# Redesigning a minibinder for a YCII-related protein, swap by swap

The target was a YCII-related domain-containing protein.

Target sequence: MTSEEHIEGLEGWFQPWNEHDLAARPLLKIGGTYTIYTGRLTEGEVATLGRLLLGLPGARPGSMGFFSDSSGDPCLEASFEPSGITIEGQASSEQWTAWDIAFRTAVEKAKLPRFPA

Starting minibinder: SVKLDDETERVLRAMYRVMKGMELMRGISEDEFIEIAEEVKEEALENGEEFEDPGLLLYAVKARIRRMKREQ

Backbone model:
Amino acid sequence: MTSEEHIEGLEGWFQPWNEHDLAARPLLKIGGTYTIYTGRLTEGEVATLGRLLLGLPGARPGSMGFFSDSSGDPCLEASFEPSGITIEGQASSEQWTAWDIAFRTAVEKAKLPRFPA
Amino acid sequence: SVKLDDETERVLRAMYRVMKGMELMRGISEDEFIEIAEEVKEEALENGEEFEDPGLLLYAVKARIRRMKREQ
């Protein structure tokens, strides 16, 4: 764990709900919104988003969940919201960093619509 | 009865397919999901409201499903 709990390179299109949760533990409390313009997604873009989610670290088949905790429940779960794509749960710094980087890279590569900054 | 336009229905079906493994969707088929969306849209129109995009409609549909599950 470094003194830099703030995750560099997360530009203004990921908005954590609570920065304190990200600072606290070996197991981070994750909650935030990627400002993907969900209201403007076409059928093809939704299908693309579905496929890219299945390719992310820890993807659980047939769901928007990622990784598994000791109870077999997803560690992280994404959701379609009017504000964007949300992500919520608890994960290690390593899991979260890998997931966040992969998601941002995939969304940028797919050129999915995002809200203006 | 109110029907979704074709584009809106296709987008919502695609969204359902992404979400279908979530706990919220347990016990709800794709066709039932669309029926719920049509009911939500019909109710909104009766109250003088209109959903401008599929994301807002989806939000209302998810709220309806949560309410249905609480009442069971």

Every structure and change in binding described here was predicted by computation, and none was confirmed by measurement.

## Candidate 1

Carrying A to W at position 14 and V to N at position 18, the binder was predicted to bind far worse than its parent, the starting design. In the parent's first helix, A14 rested against target E43 and V46, while V18 nestled among target G50, M64 and F80.

The candidate could not be placed reliably on the target, so its contacts are unknown. Tryptophan may have been too bulky, and asparagine too polar for a greasy patch, but their effects could not be separated. Neither swap was kept.

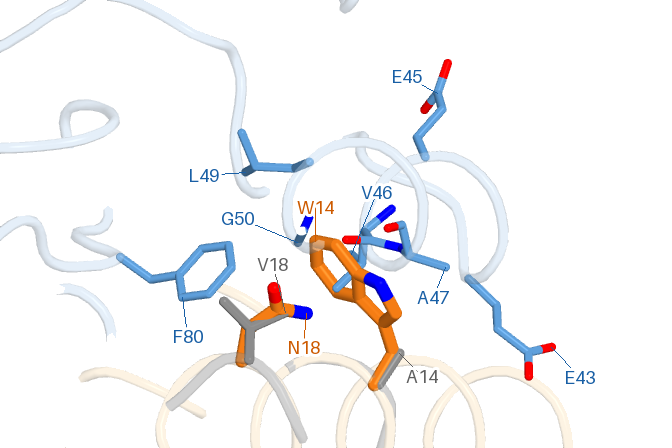
The swaps at binder positions 14 (A to W) and 18 (V to N), overlaid on the parent's pose near target E43, V46, G50 and F80, with old side chains gray, new ones orange and target residues blue. Dashes in these pictures mark polar contacts in a single prediction; only those that persist from model to model count as bonds in the text.

## Candidate 2

The swaps were D to N at position 53 and Y to H at position 59, and the computed consequence for complex formation was a large loss. The parent's loop residue D53 lay against target G39, and Y59, in the third helix, leaned on target P82.

No dependable bound structure emerged. Removing a negative charge or shrinking the ring beside the proline could each have mattered, and both swaps were dropped.

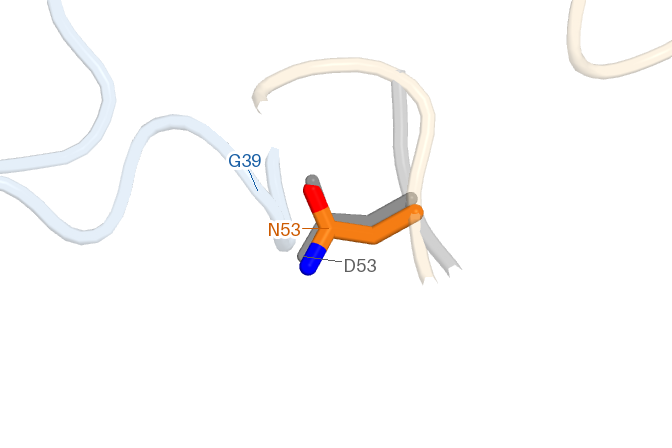
D to N at binder position 53, overlaid on the parent's pose beside target G39.

## Candidate 3

With R to E at position 10 and L to M at position 58, the modelled association deteriorated sharply. R10, in the binder's first helix, had formed a salt bridge with target E43, while L58 in the third helix touched target F80.

The new binding position was uncertain. Glutamate would turn an attraction between opposite charges into a repulsion, a plausible cause, although the more flexible methionine may have contributed. The parent stayed.

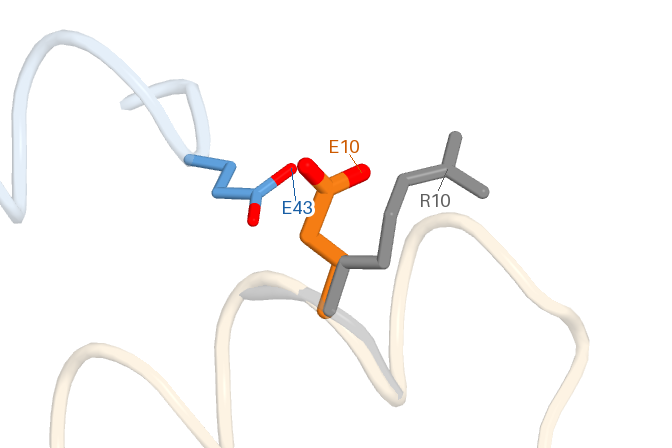
R to E at binder position 10, superimposed on the parent's pose next to target E43.

## Candidate 4

Carrying R to K at position 10 and V in place of K at position 62, the binder was severely impaired in predicted binding. The parent's K62, in the third helix, hydrogen-bonded to target S79 and the backbone of F80, and formed a salt bridge with E81.

Valine's side chain can do none of this. Lysine at position 10 kept the charge but may have reached target E43 less well than arginine. With no trustworthy complex, either explanation remained open, and the pair was discarded.

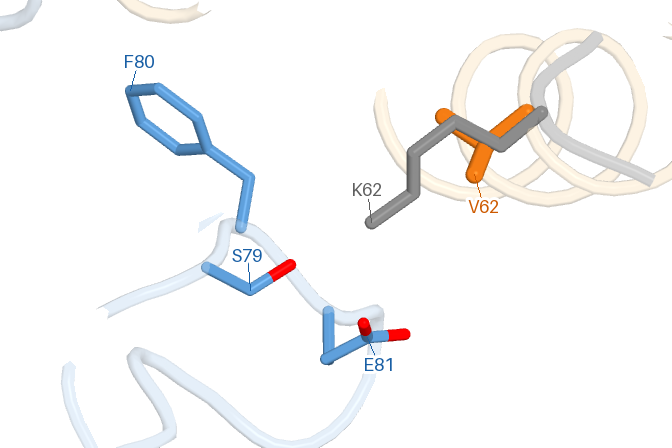
K to V at binder position 62, overlaid on the parent's pose with target S79, F80 and E81.

## Candidate 5

Swapping M to S at position 22 brought a large predicted loss in complex formation. M22 sat in the loop after the binder's first helix, against target M64.

The candidate had no well-defined placement and was set aside. Methionine is long, flexible and nonpolar, so a short, polar serine probably left that hydrophobic contact unfilled.

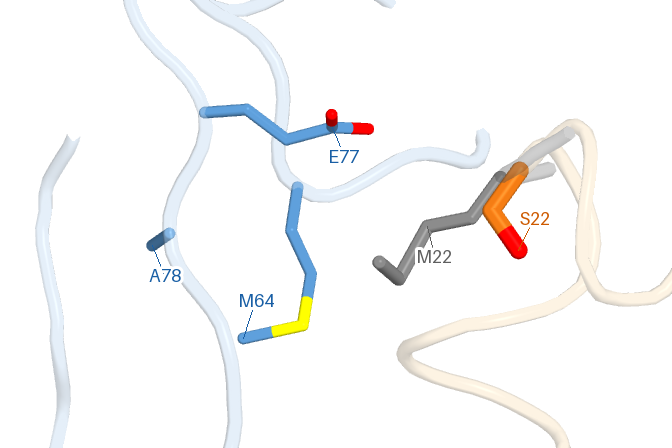
M to S at binder position 22, placed on the parent's pose near target M64, E77 and A78.

## Candidate 6

With V to F at position 11, the computed association became far weaker. V11, in the binder's first helix, had rested on target T42.

Where the phenylalanine would sit could not be established. The likely reading is that this stretch of the interface had room for a compact side chain but not for a rigid ring. Valine was retained.

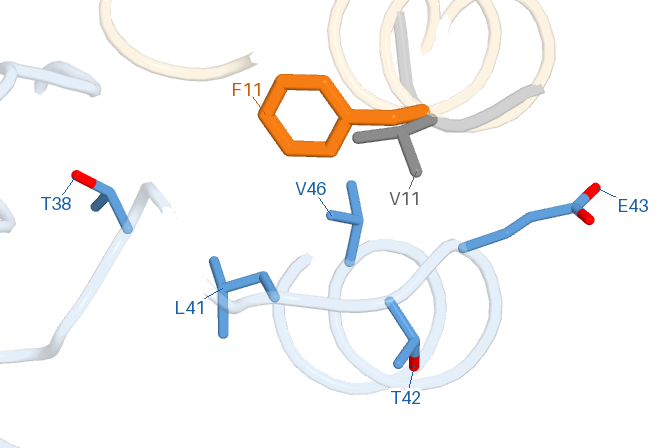
V to F at binder position 11, overlaid on the parent's pose among target T38, L41, T42, E43 and V46.

## Candidate 7

Carrying M to F at position 15, the binder was predicted to bind better than the parent. From the first helix, F15 touched the same target residues as the methionine had, V46 and F80. A broad aromatic ring may have filled that hydrophobic space more snugly.

Contacts shifted elsewhere too. Binder D53 gained a salt bridge with target R40, and binder G55 a backbone-to-backbone hydrogen bond with target G39. Meanwhile, binder L56 and L58 lost touch with target P82 and F80, respectively. This candidate became the parent.

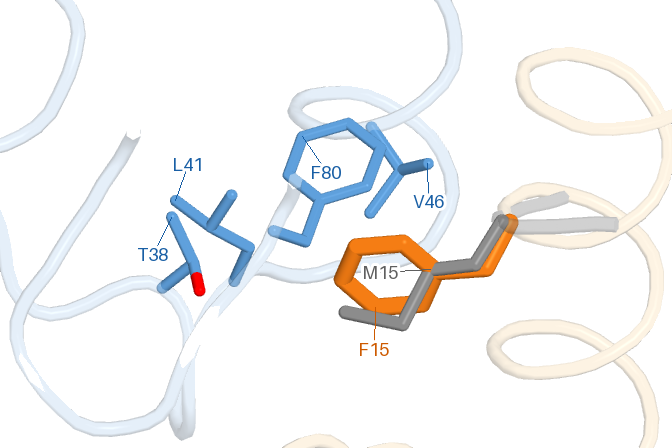
M to F at binder position 15, with target T38, L41, V46 and F80.

## Candidate 8

The lone swap D to N at position 53 produced a loss in predicted binding. N53 still lay against target G39, but its contact and salt bridge with target R40 were gone. So were the hydrogen bonds that the parent's G55 and Y59 made to the backbone of target G39.

Asparagine is close to aspartate in shape but neutral, which suggests that the charge helped hold this region in place in this particular parent. The swap was not kept.

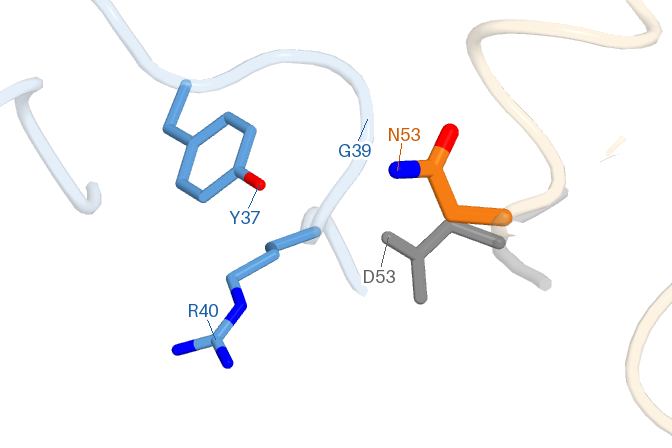
D to N at binder position 53, beside target Y37, G39 and R40.

## Candidate 9

With V to M at position 18 and Y to N at position 59, the modelled association worsened greatly. Binder V18 had fitted against target G50, M64 and F80. In this parent, Y59 lay on target E81 and P82 and hydrogen-bonded to T38 and the backbones of G39 and E81.

The new contacts were too uncertain to interpret. Methionine may have crowded the valine's site, or asparagine may have fallen short of the tyrosine's partners. The parent was unchanged.

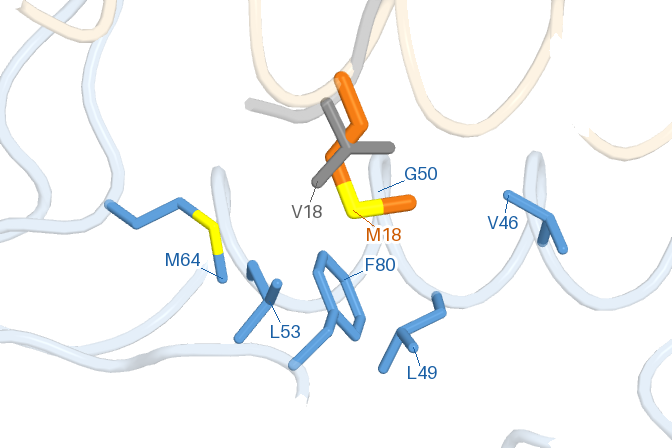
V to M at binder position 18, among target V46, G50, L53, M64 and F80.

## Candidate 10

Carrying G to A at position 55 and Y to S at position 59, the binder improved in predicted binding. Both sites lie in its third helix. Position 55 traded a backbone hydrogen bond with target G39 for contact with target T38, while S59 kept only the contact with target P82. Binder A14 and L56 regained contact with target E43 and P82, respectively, and binder D53 lost its salt bridge with target R40.

With polar bonds lost, the contacts do not readily explain the gain. Alanine favors helices more than glycine does and may have steadied this one, but neither swap was tested alone. Both went into the new parent.

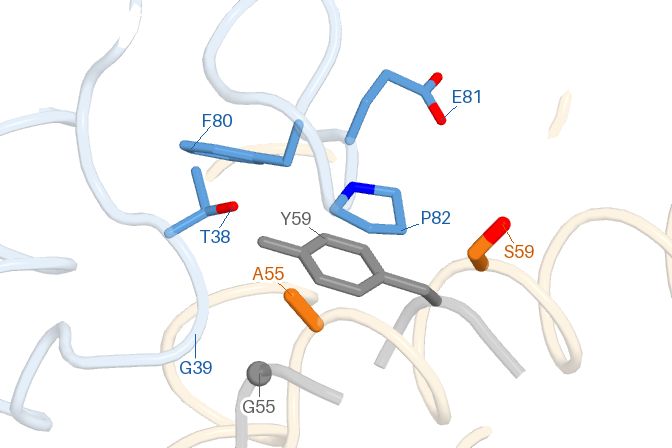
G to A at binder position 55 and Y to S at position 59, with target T38, G39, F80, E81 and P82.

## Candidate 11

For D to E at position 6 together with G to E at position 21, the computed effect on complex formation was a loss. Position 6, in the first helix, made no lasting target contact with either side chain. In the following loop, binder G21 had shared a backbone hydrogen bond with target G62, whereas E21 merely touched that residue.

Glycine can adopt backbone angles that are costly for other residues, so the loop swap is the likelier cause, though it was not isolated. Neither was carried forward.

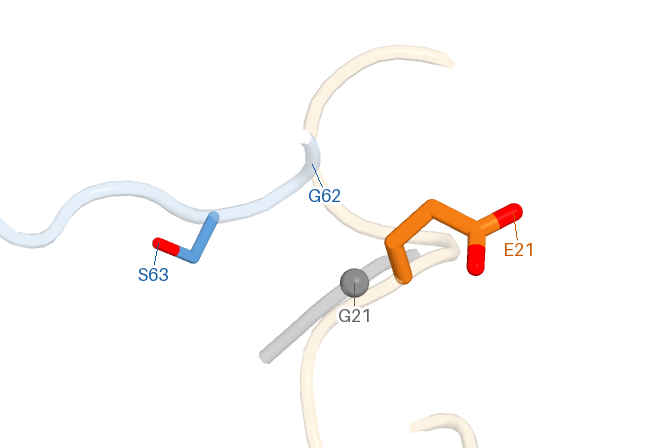
G to E at binder position 21, next to target G62 and S63.

## Candidate 12

With G to A at position 21 and K to N at position 62, the predicted association fell steeply. No reliable complex was obtained, and the parent stayed.

Alanine could have strained the binder loop that bonded to target G62. Asparagine can form hydrogen bonds, but it lacks the reach and charge that lysine brought to target S79, F80 and E81. Either change might account for the result.

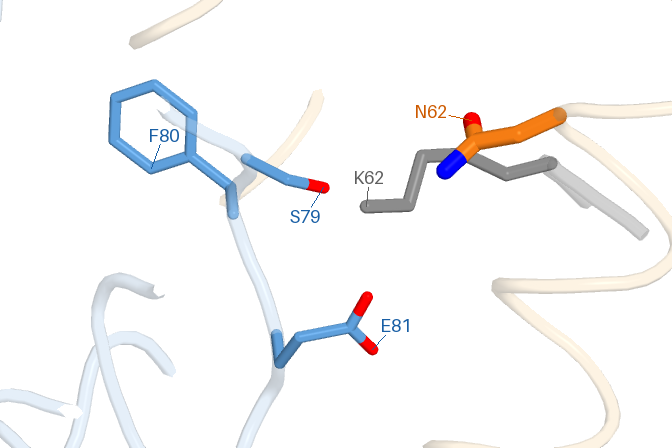
K to N at binder position 62, with target S79, F80 and E81.

## Candidate 13

Carrying only G to Y at position 21, the binder was expected to bind far more weakly than the parent. Its position on the target was unresolved, and the swap was rejected.

Every replacement of this glycine had now accompanied a decline, this time with no second swap involved. The loop probably needs glycine's flexibility or small size to bring its backbone up to target G62.

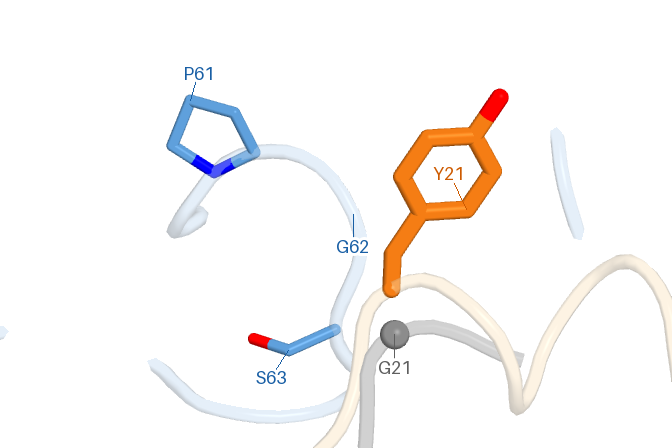
G to Y at binder position 21, superimposed on the parent's pose near target P61, G62 and S63.

## Candidate 14

Pairing M to V at position 22 with K to L at position 62 led to a large loss in modelled binding. The candidate settled into no convincing arrangement and was dropped.

Valine is hydrophobic but may be too short to reach target M64 as methionine did. Leucine keeps much of lysine's hydrocarbon bulk, yet has no charged tip to offer target S79, F80 and E81.

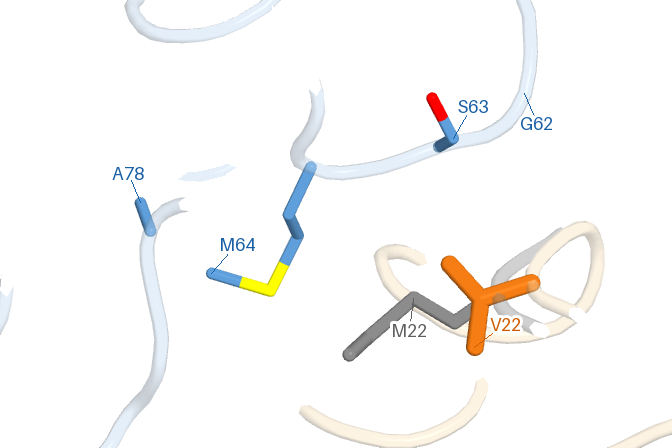
M to V at binder position 22, overlaid on the parent's pose with target G62, S63, M64 and A78.

## Candidate 15

With K to T at position 62, the computed association deteriorated badly. The bound structure was again uncertain, and lysine was retained.

This candidate isolated a position previously changed only in pairs. Valine, asparagine, leucine and threonine differ in polarity, but all are uncharged and shorter than lysine. The target strand from S79 to E81 therefore appears to prefer a long, positive side chain.

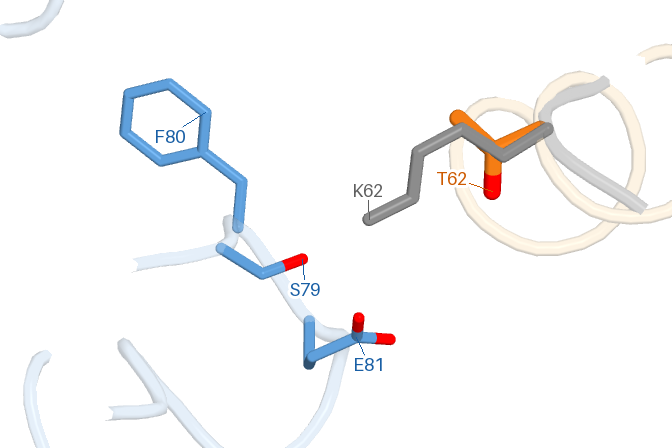
K to T at binder position 62, placed on the parent's pose beside target S79, F80 and E81.

## Candidate 16

Carrying D to N at position 53 and L to E at position 56, the binder surpassed the parent in predicted binding. The contacts did not show why: loop residue 53 still met target G39, and residue 56, in the third helix, still met target P82.

The same asparagine had hurt in candidate 8, but the current parent had no salt bridge with target R40 left to lose. The pair also moved a negative charge near the start of the third helix, where glutamate is often favorable. Neither swap can take sole credit, and this candidate became the parent.

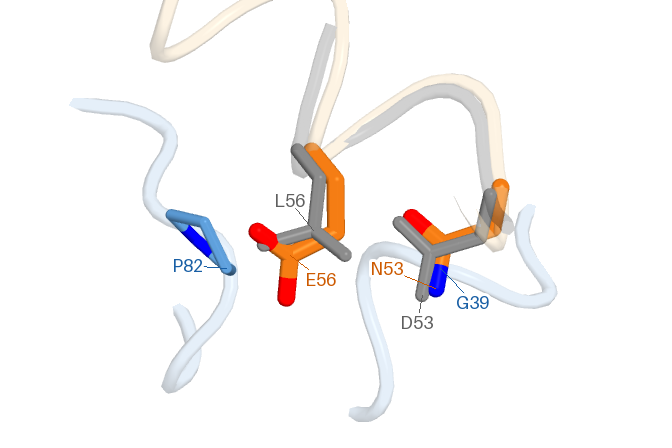
D to N at binder position 53 and L to E at position 56, with target G39 and P82.

## Candidate 17

The swaps M to F at position 22 and N to D at position 53 gave a large predicted loss in complex formation. In the parent, M22 touched target M64 and N53 touched target G39, while the candidate's contacts could not be determined.

A rigid ring may not mold itself against target M64 as methionine can. Restoring aspartate also put a negative charge close in sequence to binder E56, so the cause stayed ambiguous. Both swaps were discarded.

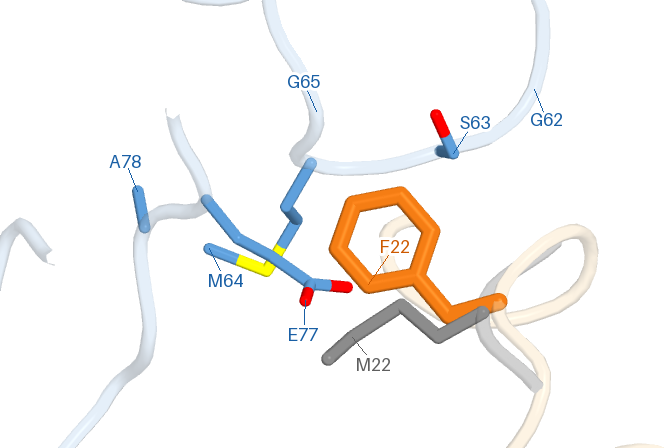
M to F at binder position 22, overlaid on the parent's pose near target G62, M64, E77 and A78.

## The final design

The best design overall was candidate 16, predicted to bind far better than the start and with a confidently modelled interface. It carried M to F at position 15, D to N at 53, G to A at 55, L to E at 56 and Y to S at 59.

Final sequence: SVKLDDETERVLRAFYRVMKGMELMRGISEDEFIEIAEEVKEEALENGEEFENPAELLSAVKARIRRMKREQ

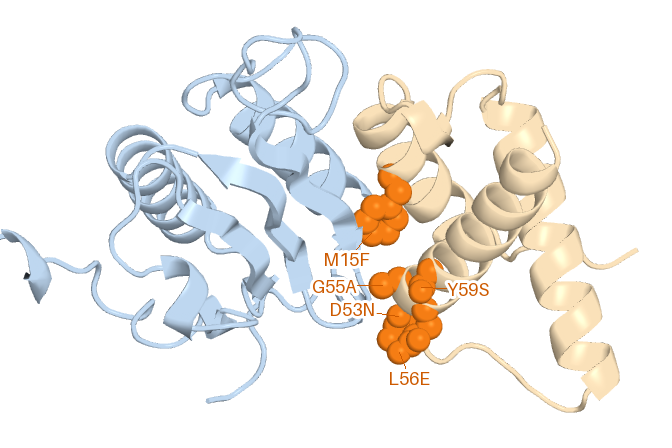
The whole final complex, with the target pale blue, the binder pale orange and side chains that differ from the start shown as orange spheres.

## What this target wants from a binder

The predictions favor a hydrophobic center built around target V46, M64 and F80, covered by binder F15, V18, M19 and M22. Phenylalanine suited position 15, but added bulk was not generally welcome. It fared badly at position 11, as did paired swaps that enlarged 14 or 18, so V11, A14 and V18 look best left compact. Position 22 appears to need a long, flexible, nonpolar side chain.

Around that center, the predictions favor lysine at binder position 62 for target S79, F80 and E81, and glycine at 21 for the backbone bond to target G62. Arginine at 10, facing target E43, also looks worth keeping, although it was only changed in pairs. Avoid short neutral residues at 62, any side chain at 21 and, probably, a negative charge at 10.

The edge facing target T38, G39 and P82 was more adaptable. There the predictions favor small residues at binder positions 55 and 59, alanine with serine, along with N53 and E56. These are best treated as combinations, since asparagine at 53 lowered predicted binding in one parent and was part of a gain in another.